A nanobody against a phosphopantetheine-binding protein of Streptomyces lincolnensis

The site on this phosphopantetheine-binding protein from Streptomyces lincolnensis posed a problem of mixed chemistry. Nonpolar side chains, which favor burial, lay among acids and small polar groups, which are costly to remove from water unless they find partners. The binder, a nanobody of 116 residues, had to accommodate both. All structures and binding effects described here were computed, not measured.

Target sequence: MDREFVEVVSSHLPFLNGRTLTASSSLRELGLDSMRSIDLLFALEDTFGASLPDEDLNDATFATAGSLWQALNAARTAAGAAGTAETAGSGT

Starting nanobody: QVQLVESGGGLVRTGGSLRLSCAASGSGVLILLTKWYRQAPGLQREWIATIGIFEETNYASSVEGRFTGSRENEETVYLYLNNLEPEDTAVYYCEVITRRSGRTYWGQGTQVTVSS

Computed backbone of the complex, before any changes:
Amino acid sequence: MDREFVEVVSSHLPFLNGRTLTASSSLRELGLDSMRSIDLLFALEDTFGASLPDEDLNDATFATAGSLWQALNAARTAAGAAGTAETAGSGT
Amino acid sequence: QVQLVESGGGLVRTGGSLRLSCAASGSGVLILLTKWYRQAPGLQREWIATIGIFEETNYASSVEGRFTGSRENEETVYLYLNNLEPEDTAVYYCEVITRRSGRTYWGQGTQVTVSS
């Protein structure tokens, strides 16, 4: 998982208590409630310049750090690589 | 533009039930989180329930076990009010956070009146 992703996610987990976040870490058990999940979503999208598809906004995506990273990275990769080329060439 | 419409209020006897609705209109917006509040005459607005896109739902102790929130769809949330008492008489408001802007929006409120 990306270091910046780990930092942002960790800052939203009240029960992490200095532990190392891993891909299998349960976000709900570490204190990520519904409001914090929404705050985290917007923080990650702002940080990485990507937007999760609405179909990924569910409990399964937010279950672990790994599942959230996979969804975010997939959205970032699809937008970032193509978007950089599209932005330079003007994509309407 | 996003507009909220609360509905489903009315006059009901003690022990009765109502279903309140909070609907976002204007465009195909996704509601991420809904908070329900109520304001009785002469009192401050009181939070009573939070319903989101996730399974976790929270209630104030004054309504827990009697009120149940649920998402109907991406644009509409219900609050079921059961076993109503006169002290539940208030204007009920919803406040939402939507996917589009992350901004909060408020409705105009819906009156609930519980007669003894």

Residues are numbered sequentially along each chain, without an antibody numbering scheme. Every replacement was made in the binder, and each step was built on and compared with the incumbent, the best design up to that point.

1. With histidine in place of Glu56, methionine in place of Arg99 and isoleucine in place of Gly102, the predicted strength of binding shrank greatly. The variant could not be placed reliably on the target. In the incumbent, Arg99 of CDR3 had formed salt bridges with target Glu45 and Asp54 and hydrogen bonds with target Ser51 and the Leu52 backbone. Uncharged methionine could not reproduce this network, a plausible cause, although the other replacements may have contributed.

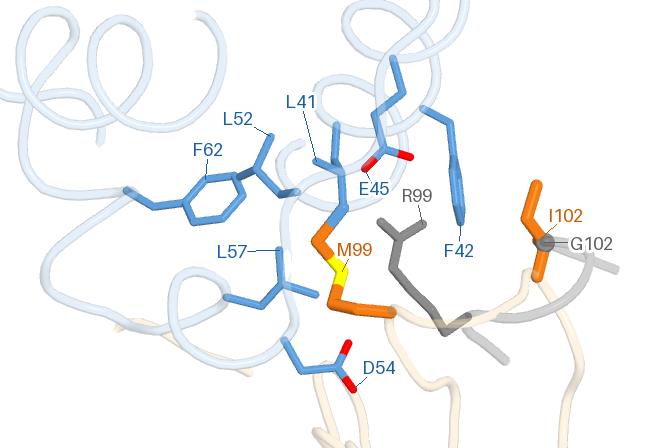
Methionine at 99 and isoleucine at 102 near target Phe42, Glu45 and Asp54, with old side chains gray, new ones orange and target residues blue. These views use one predicted model apiece and draw its polar contacts as dashes; only those that persist from model to model count as bonds in the text.

2. For tryptophan in place of Leu30 and phenylalanine in place of Lys35, both in CDR1, the prediction was impaired binding. Trp30 lay against target Asp54 as leucine had, while Phe35 lost the lysine's faint contact with target Met35. In CDR2, Ile53 shifted from target Leu57 to Ser34, and Glu55 lost its main-chain hydrogen bond to target Asp59.

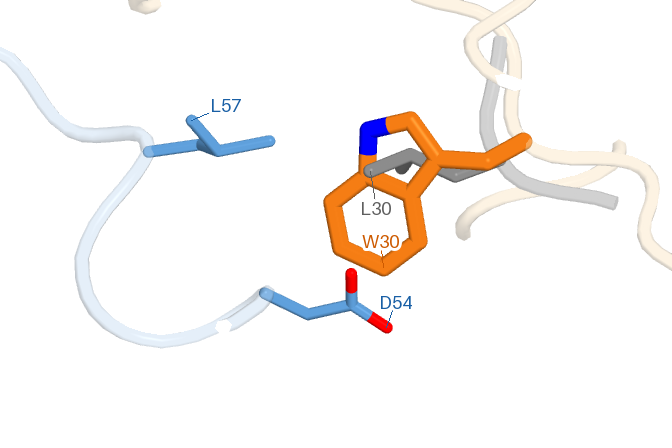
Tryptophan at binder position 30, with target Asp54 and Leu57.

3. With valine in place of Leu33 and tyrosine in place of Phe54, predicted binding went down sharply. The shorter Val33 still reached target Ile38 but no longer Met35. Phe54 of CDR2 had rested against target Ser34, Ser37, Asn58, Asp59 and Phe62, whereas tyrosine retained only Asp59. Lost burial at either position could have accounted for the decline.

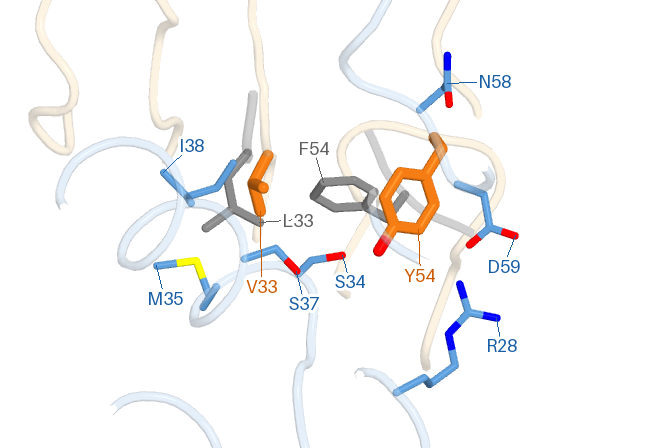
Tyrosine at 54 and valine at 33, with target Met35, Ser37, Ile38 and Asp59.

4. Aspartate in place of Leu32, phenylalanine in place of Leu33 and valine in place of Phe54 were together predicted to be highly unfavorable for binding. No dependable arrangement of the complex emerged. The binder's leucines had covered target Met35, Ile38 and Phe42, and a carboxylate would be expected to suit that greasy patch poorly, though its effect was not isolated.

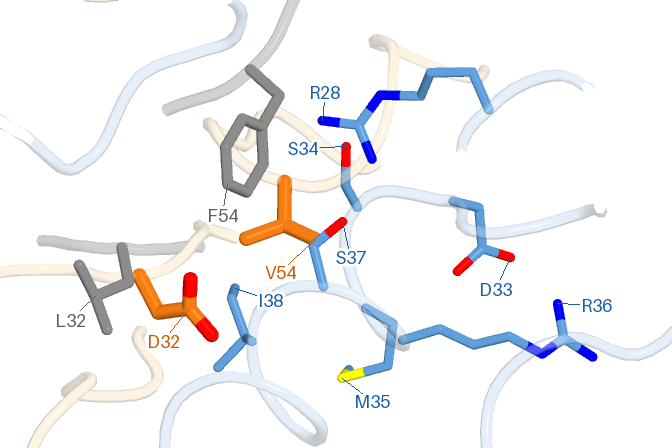
Valine at 54 and aspartate at 32, laid onto the incumbent's pose near target Ser34, Met35 and Ile38.

5. Tyrosine in place of both Leu30 and Phe54 yielded a binder predicted to be looser. Tyr30 touched target Leu57 as well as Asp54, and Tyr54 kept most of the phenylalanine's contacts while hydrogen bonding to target Ser37. Binder Glu55, however, lost its main-chain bond to target Asp59. A new hydrogen bond need not be a net gain, since its partners must first give up water.

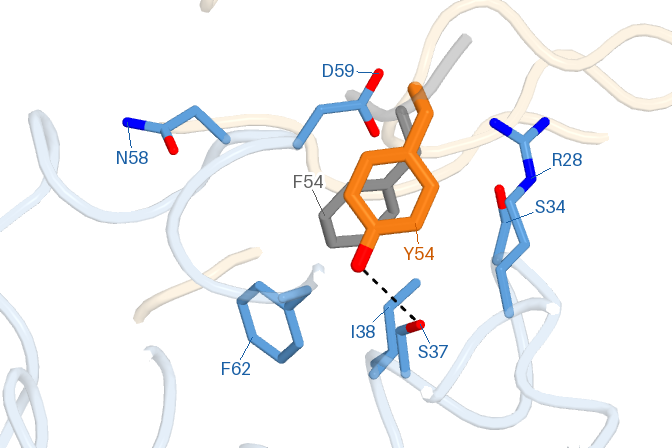
Tyrosine at binder position 54, with target Ser37, Asn58, Asp59 and Phe62.

6. Tryptophan in place of Leu30 was evaluated alone, and the resulting binder was predicted to be about as tight as the incumbent, which was retained. The indole touched target Asp54 and Leu57. Binder Ile53 exchanged target Leu57 for Ser34 and Ile38, and Glu55 again lost its main-chain bond. Since tryptophan was tolerated, the decline in step 2 pointed to the replacement of Lys35, for reasons the contacts left unclear.

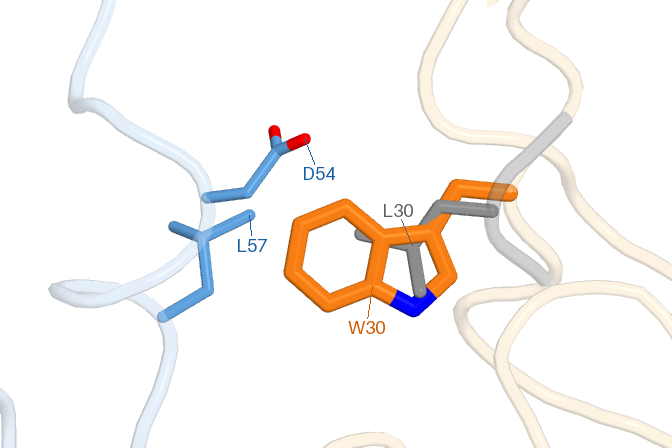
Tryptophan at binder position 30 beside target Asp54 and Leu57.

7. For the variant with serine in place of Ile97 and glycine in place of Arg99, the computed strength of binding fell steeply. Its position on the target was uncertain. CDR3 had given up both the isoleucine that touched target Met35 and the arginine that paired with the target's acids, and either loss could have mattered.

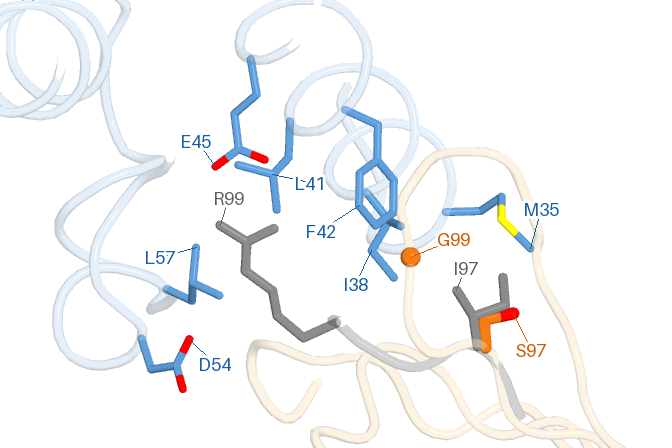
Glycine at 99 and serine at 97, laid onto the incumbent's pose near target Met35, Glu45 and Asp54.

8. The prediction for threonine in place of Arg99 and alanine in place of Gly102 was weaker binding. Ala102 made fuller contact with target Phe42 than glycine had, but the short, neutral Thr99 only grazed target Asp54 and Leu57. The added nonpolar contact apparently did not repay the loss of the arginine's salt bridges and hydrogen bonds.

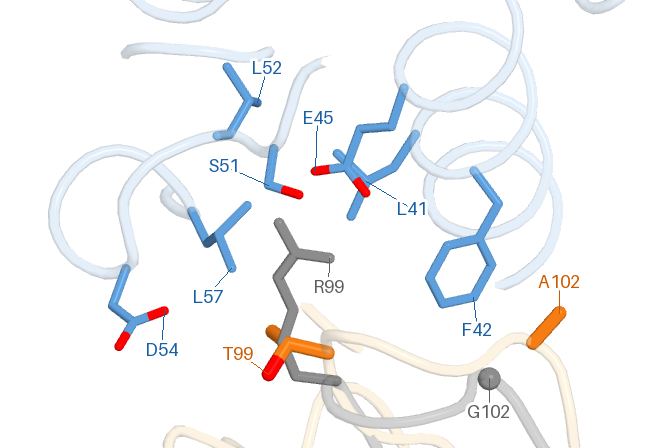
Threonine at 99 and alanine at 102, with target Phe42, Glu45, Asp54 and Leu57.

9. With glycine in place of Leu30 and phenylalanine in place of Glu55, predicted binding went up, and the variant became the incumbent. Glu55 had held its negative charge close to target Asp59. Phenylalanine removed that repulsion, preserved the main-chain hydrogen bond and extended across target Arg28, Leu32 and Asp33. Gly30 made no lasting contact, so position 55 seemed the likelier source of the gain, though it was not tested alone.

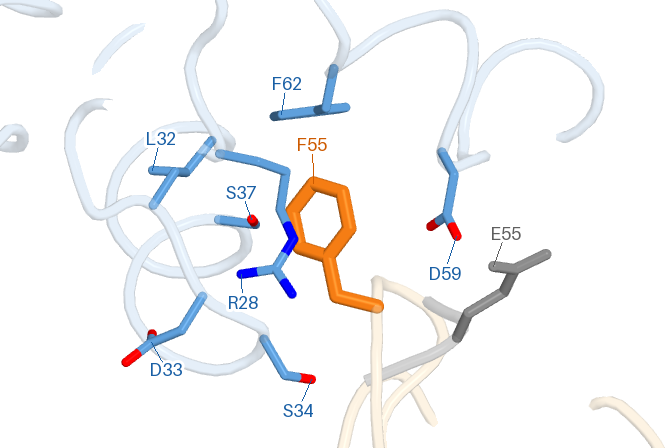
Phenylalanine at binder position 55, with target Arg28, Leu32, Asp33 and Asp59.

10. Valine in place of Ile97 together with tryptophan in place of Arg99 was computed to be unfavorable for binding. The nanobody adopted a different pose. Trp99 lay against target Ser37, Leu57 and Phe62 and hydrogen bonded to the Leu57 backbone, while Val97 only brushed target Ile38. These contacts seemed a poor exchange for the arginine's interactions with target Glu45, Ser51 and Leu52.

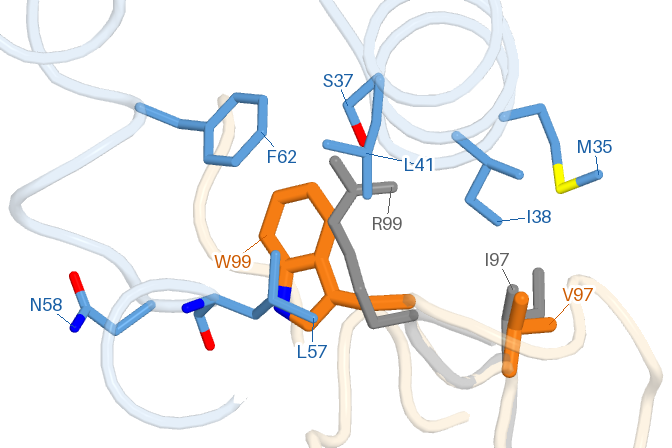
Tryptophan at 99 and valine at 97 near target Ile38, Leu57 and Phe62, with the old binder laid onto the new pose.

11. Valine in place of Ile31 and proline in place of Thr57 yielded a binder predicted to be tighter, and both were carried forward. Neither position touched the target consistently before or after, so direct contacts did not explain the gain. Framework Glu74 was no longer close to the like charge of target Asp54, and proline may have stiffened CDR2, but neither explanation was established.

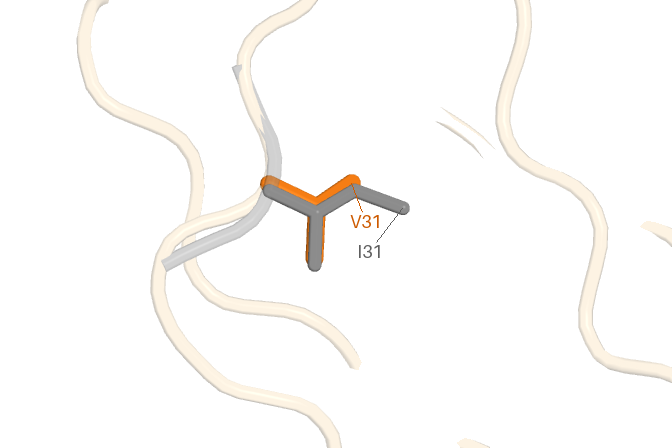
Valine at binder position 31, with no target residue near enough to be drawn.

12. Valine in place of Leu33, asparagine in place of Phe54 and tyrosine in place of Ile97 gave a binder predicted to be far looser than the incumbent. No trustworthy complex was obtained. Leu33 had covered target Met35 and Ile38, Phe54 had reached target Leu57 and Phe62, and Ile97 had met target Ile38 and Phe42. Shortening the first and adding polar groups to the others probably spoiled this largely nonpolar fit.

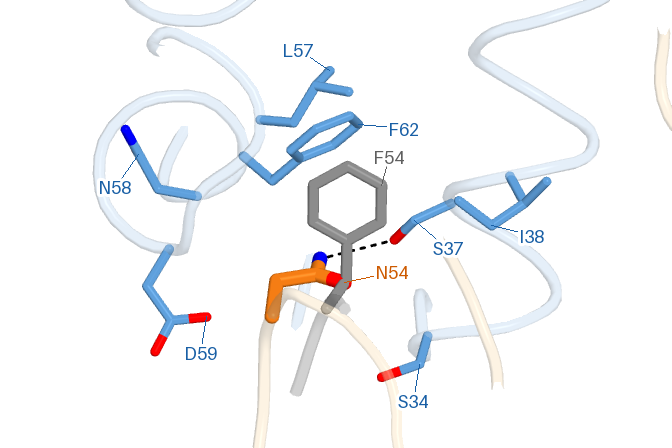
Asparagine at binder position 54, with target Ser37, Ile38, Leu57 and Phe62.

13. With isoleucine in place of Phe54 as the sole replacement, the predicted strength of binding grew, giving a new incumbent. Ile54 gave up target Ile38 but kept Ser37, Leu57, Asn58 and Phe62, along with the main-chain hydrogen bond to Ser34. The backbones of binder Phe55 and Glu56 now also bonded to target Ser34. An aromatic ring was thus unnecessary, and the more compact side chain may have let CDR2 settle closer.

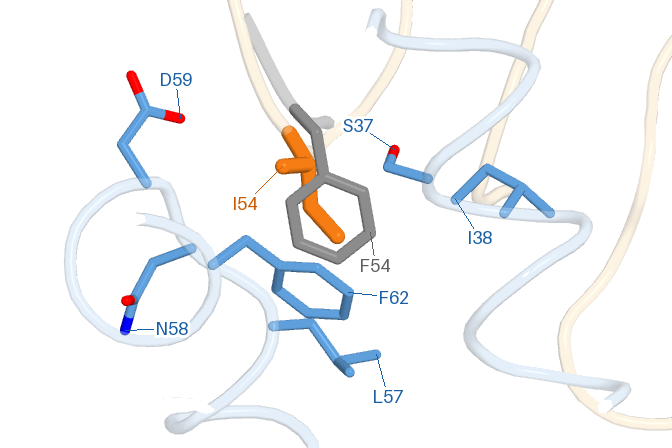
Isoleucine at binder position 54, with target Ser37, Leu57, Asn58 and Phe62.

14. For phenylalanine in place of Leu33, valine in place of Ile54 and tryptophan in place of Phe55, the prediction was severely impaired binding. Phe33 kept the leucine's partners, but Val54 lost target Ser37 and Leu57. Although Trp55 gained a hydrogen bond to the backbone of target Leu32, positions 54 to 56 all lost their bonds to target Ser34, and binder Arg99 parted from target Asp54. The altered side-chain volumes may have unseated the loops.

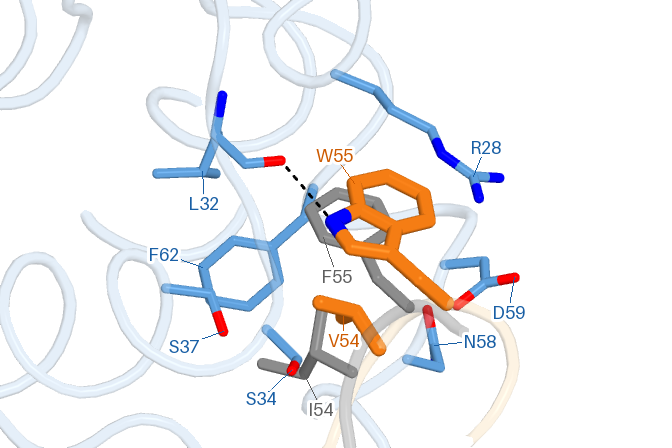
Tryptophan at 55 and valine at 54, with target Leu32, Ser34, Asp59 and Phe62.

15. With leucine in place of Thr98 and proline in place of Arg99, computed binding dropped sharply. Leu98 only skimmed target Phe42, as threonine had. Pro99 did no more, and the network with target Glu45, Ser51, Leu52 and Asp54 vanished. That loss was the likely cause, perhaps compounded by proline's constraint on the backbone.

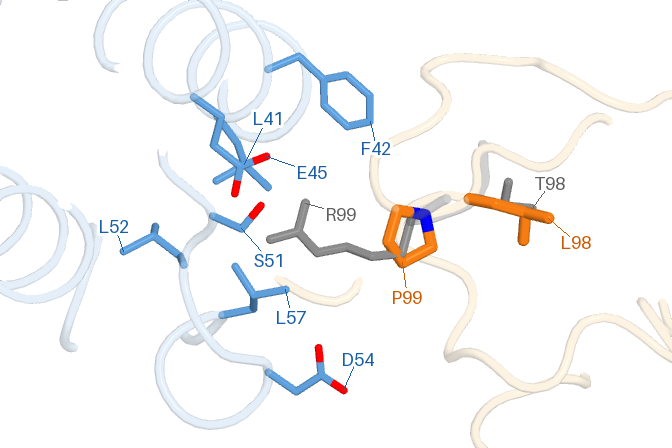
Proline at 99 and leucine at 98, with target Phe42, Glu45 and Asp54.

16. Tyrosine in place of Thr98 with isoleucine in place of Gly102 was predicted to be unfavorable for binding. Both CDR3 positions remained in only glancing contact with target Phe42. The added bulk brought no new interaction, and the contacts did not account for the decline.

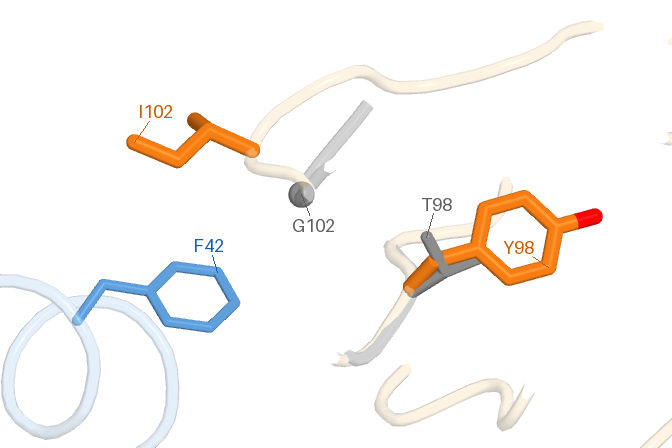
Tyrosine at 98 and isoleucine at 102, with target Phe42.

17. Isoleucine in place of Thr98, arginine in place of Gly102 and asparagine in place of Thr104 yielded a binder predicted to be tighter, and all were kept. Arg102 lay along target Phe42 and formed salt bridges with target Glu45 and Asp46, its long chain and charged tip suiting an aromatic ring bordered by acids. Ile98 and Asn104 made no regular contact, so arginine was the probable, though unisolated, contributor.

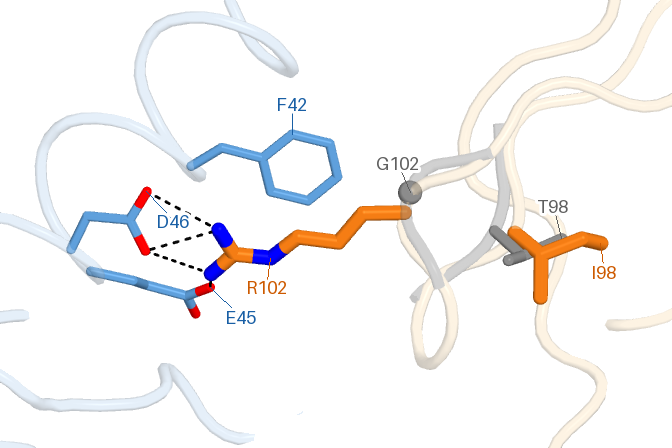
Arginine at 102 and isoleucine at 98, with target Phe42, Glu45 and Asp46.

The best design combined the replacements of steps 9, 11, 13 and 17. It was predicted to bind far better than the starting nanobody, with a confidently modelled interface, although binder Glu74 again lay near target Asp54.

Final nanobody: QVQLVESGGGLVRTGGSLRLSCAASGSGVGVLLTKWYRQAPGLQREWIATIGIIFEPNYASSVEGRFTGSRENEETVYLYLNNLEPEDTAVYYCEVIIRRSRRNYWGQGTQVTVSS

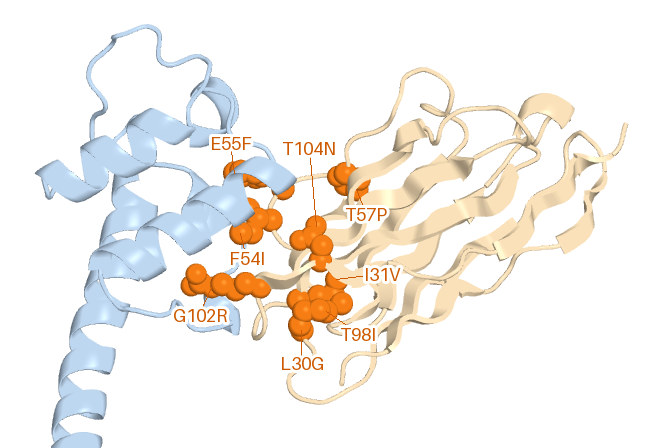
The final complex, with the target pale blue, the binder pale orange and side chains that differ from the start as orange spheres.

The predictions favored aliphatic cover for the target's Met35, Ile38 and Phe42, supplied by binder Leu32, Leu33 and Ile97. In CDR2 they favored isoleucine at 54 against target Leu57 and Phe62, phenylalanine at 55 beside target Arg28, Leu32 and Asp59, and main-chain hydrogen bonds to target Ser34 and Asp59. Binder Glu56 ended in a salt bridge with target Arg28. For the target's acidic Glu45, Asp46 and Asp54, they favored long, positively charged side chains, namely arginines at 99 and 102. Position 30 appeared to need no contact.

The predictions disfavored every variant that lacked Arg99, altered binder Leu32, Leu33 or Ile97, or carried tyrosine, asparagine or valine at 54, although those replacements always came with others. They also argued against phenylalanine at binder position 35, an acid beside target Asp59, and bulk added where it found no partner.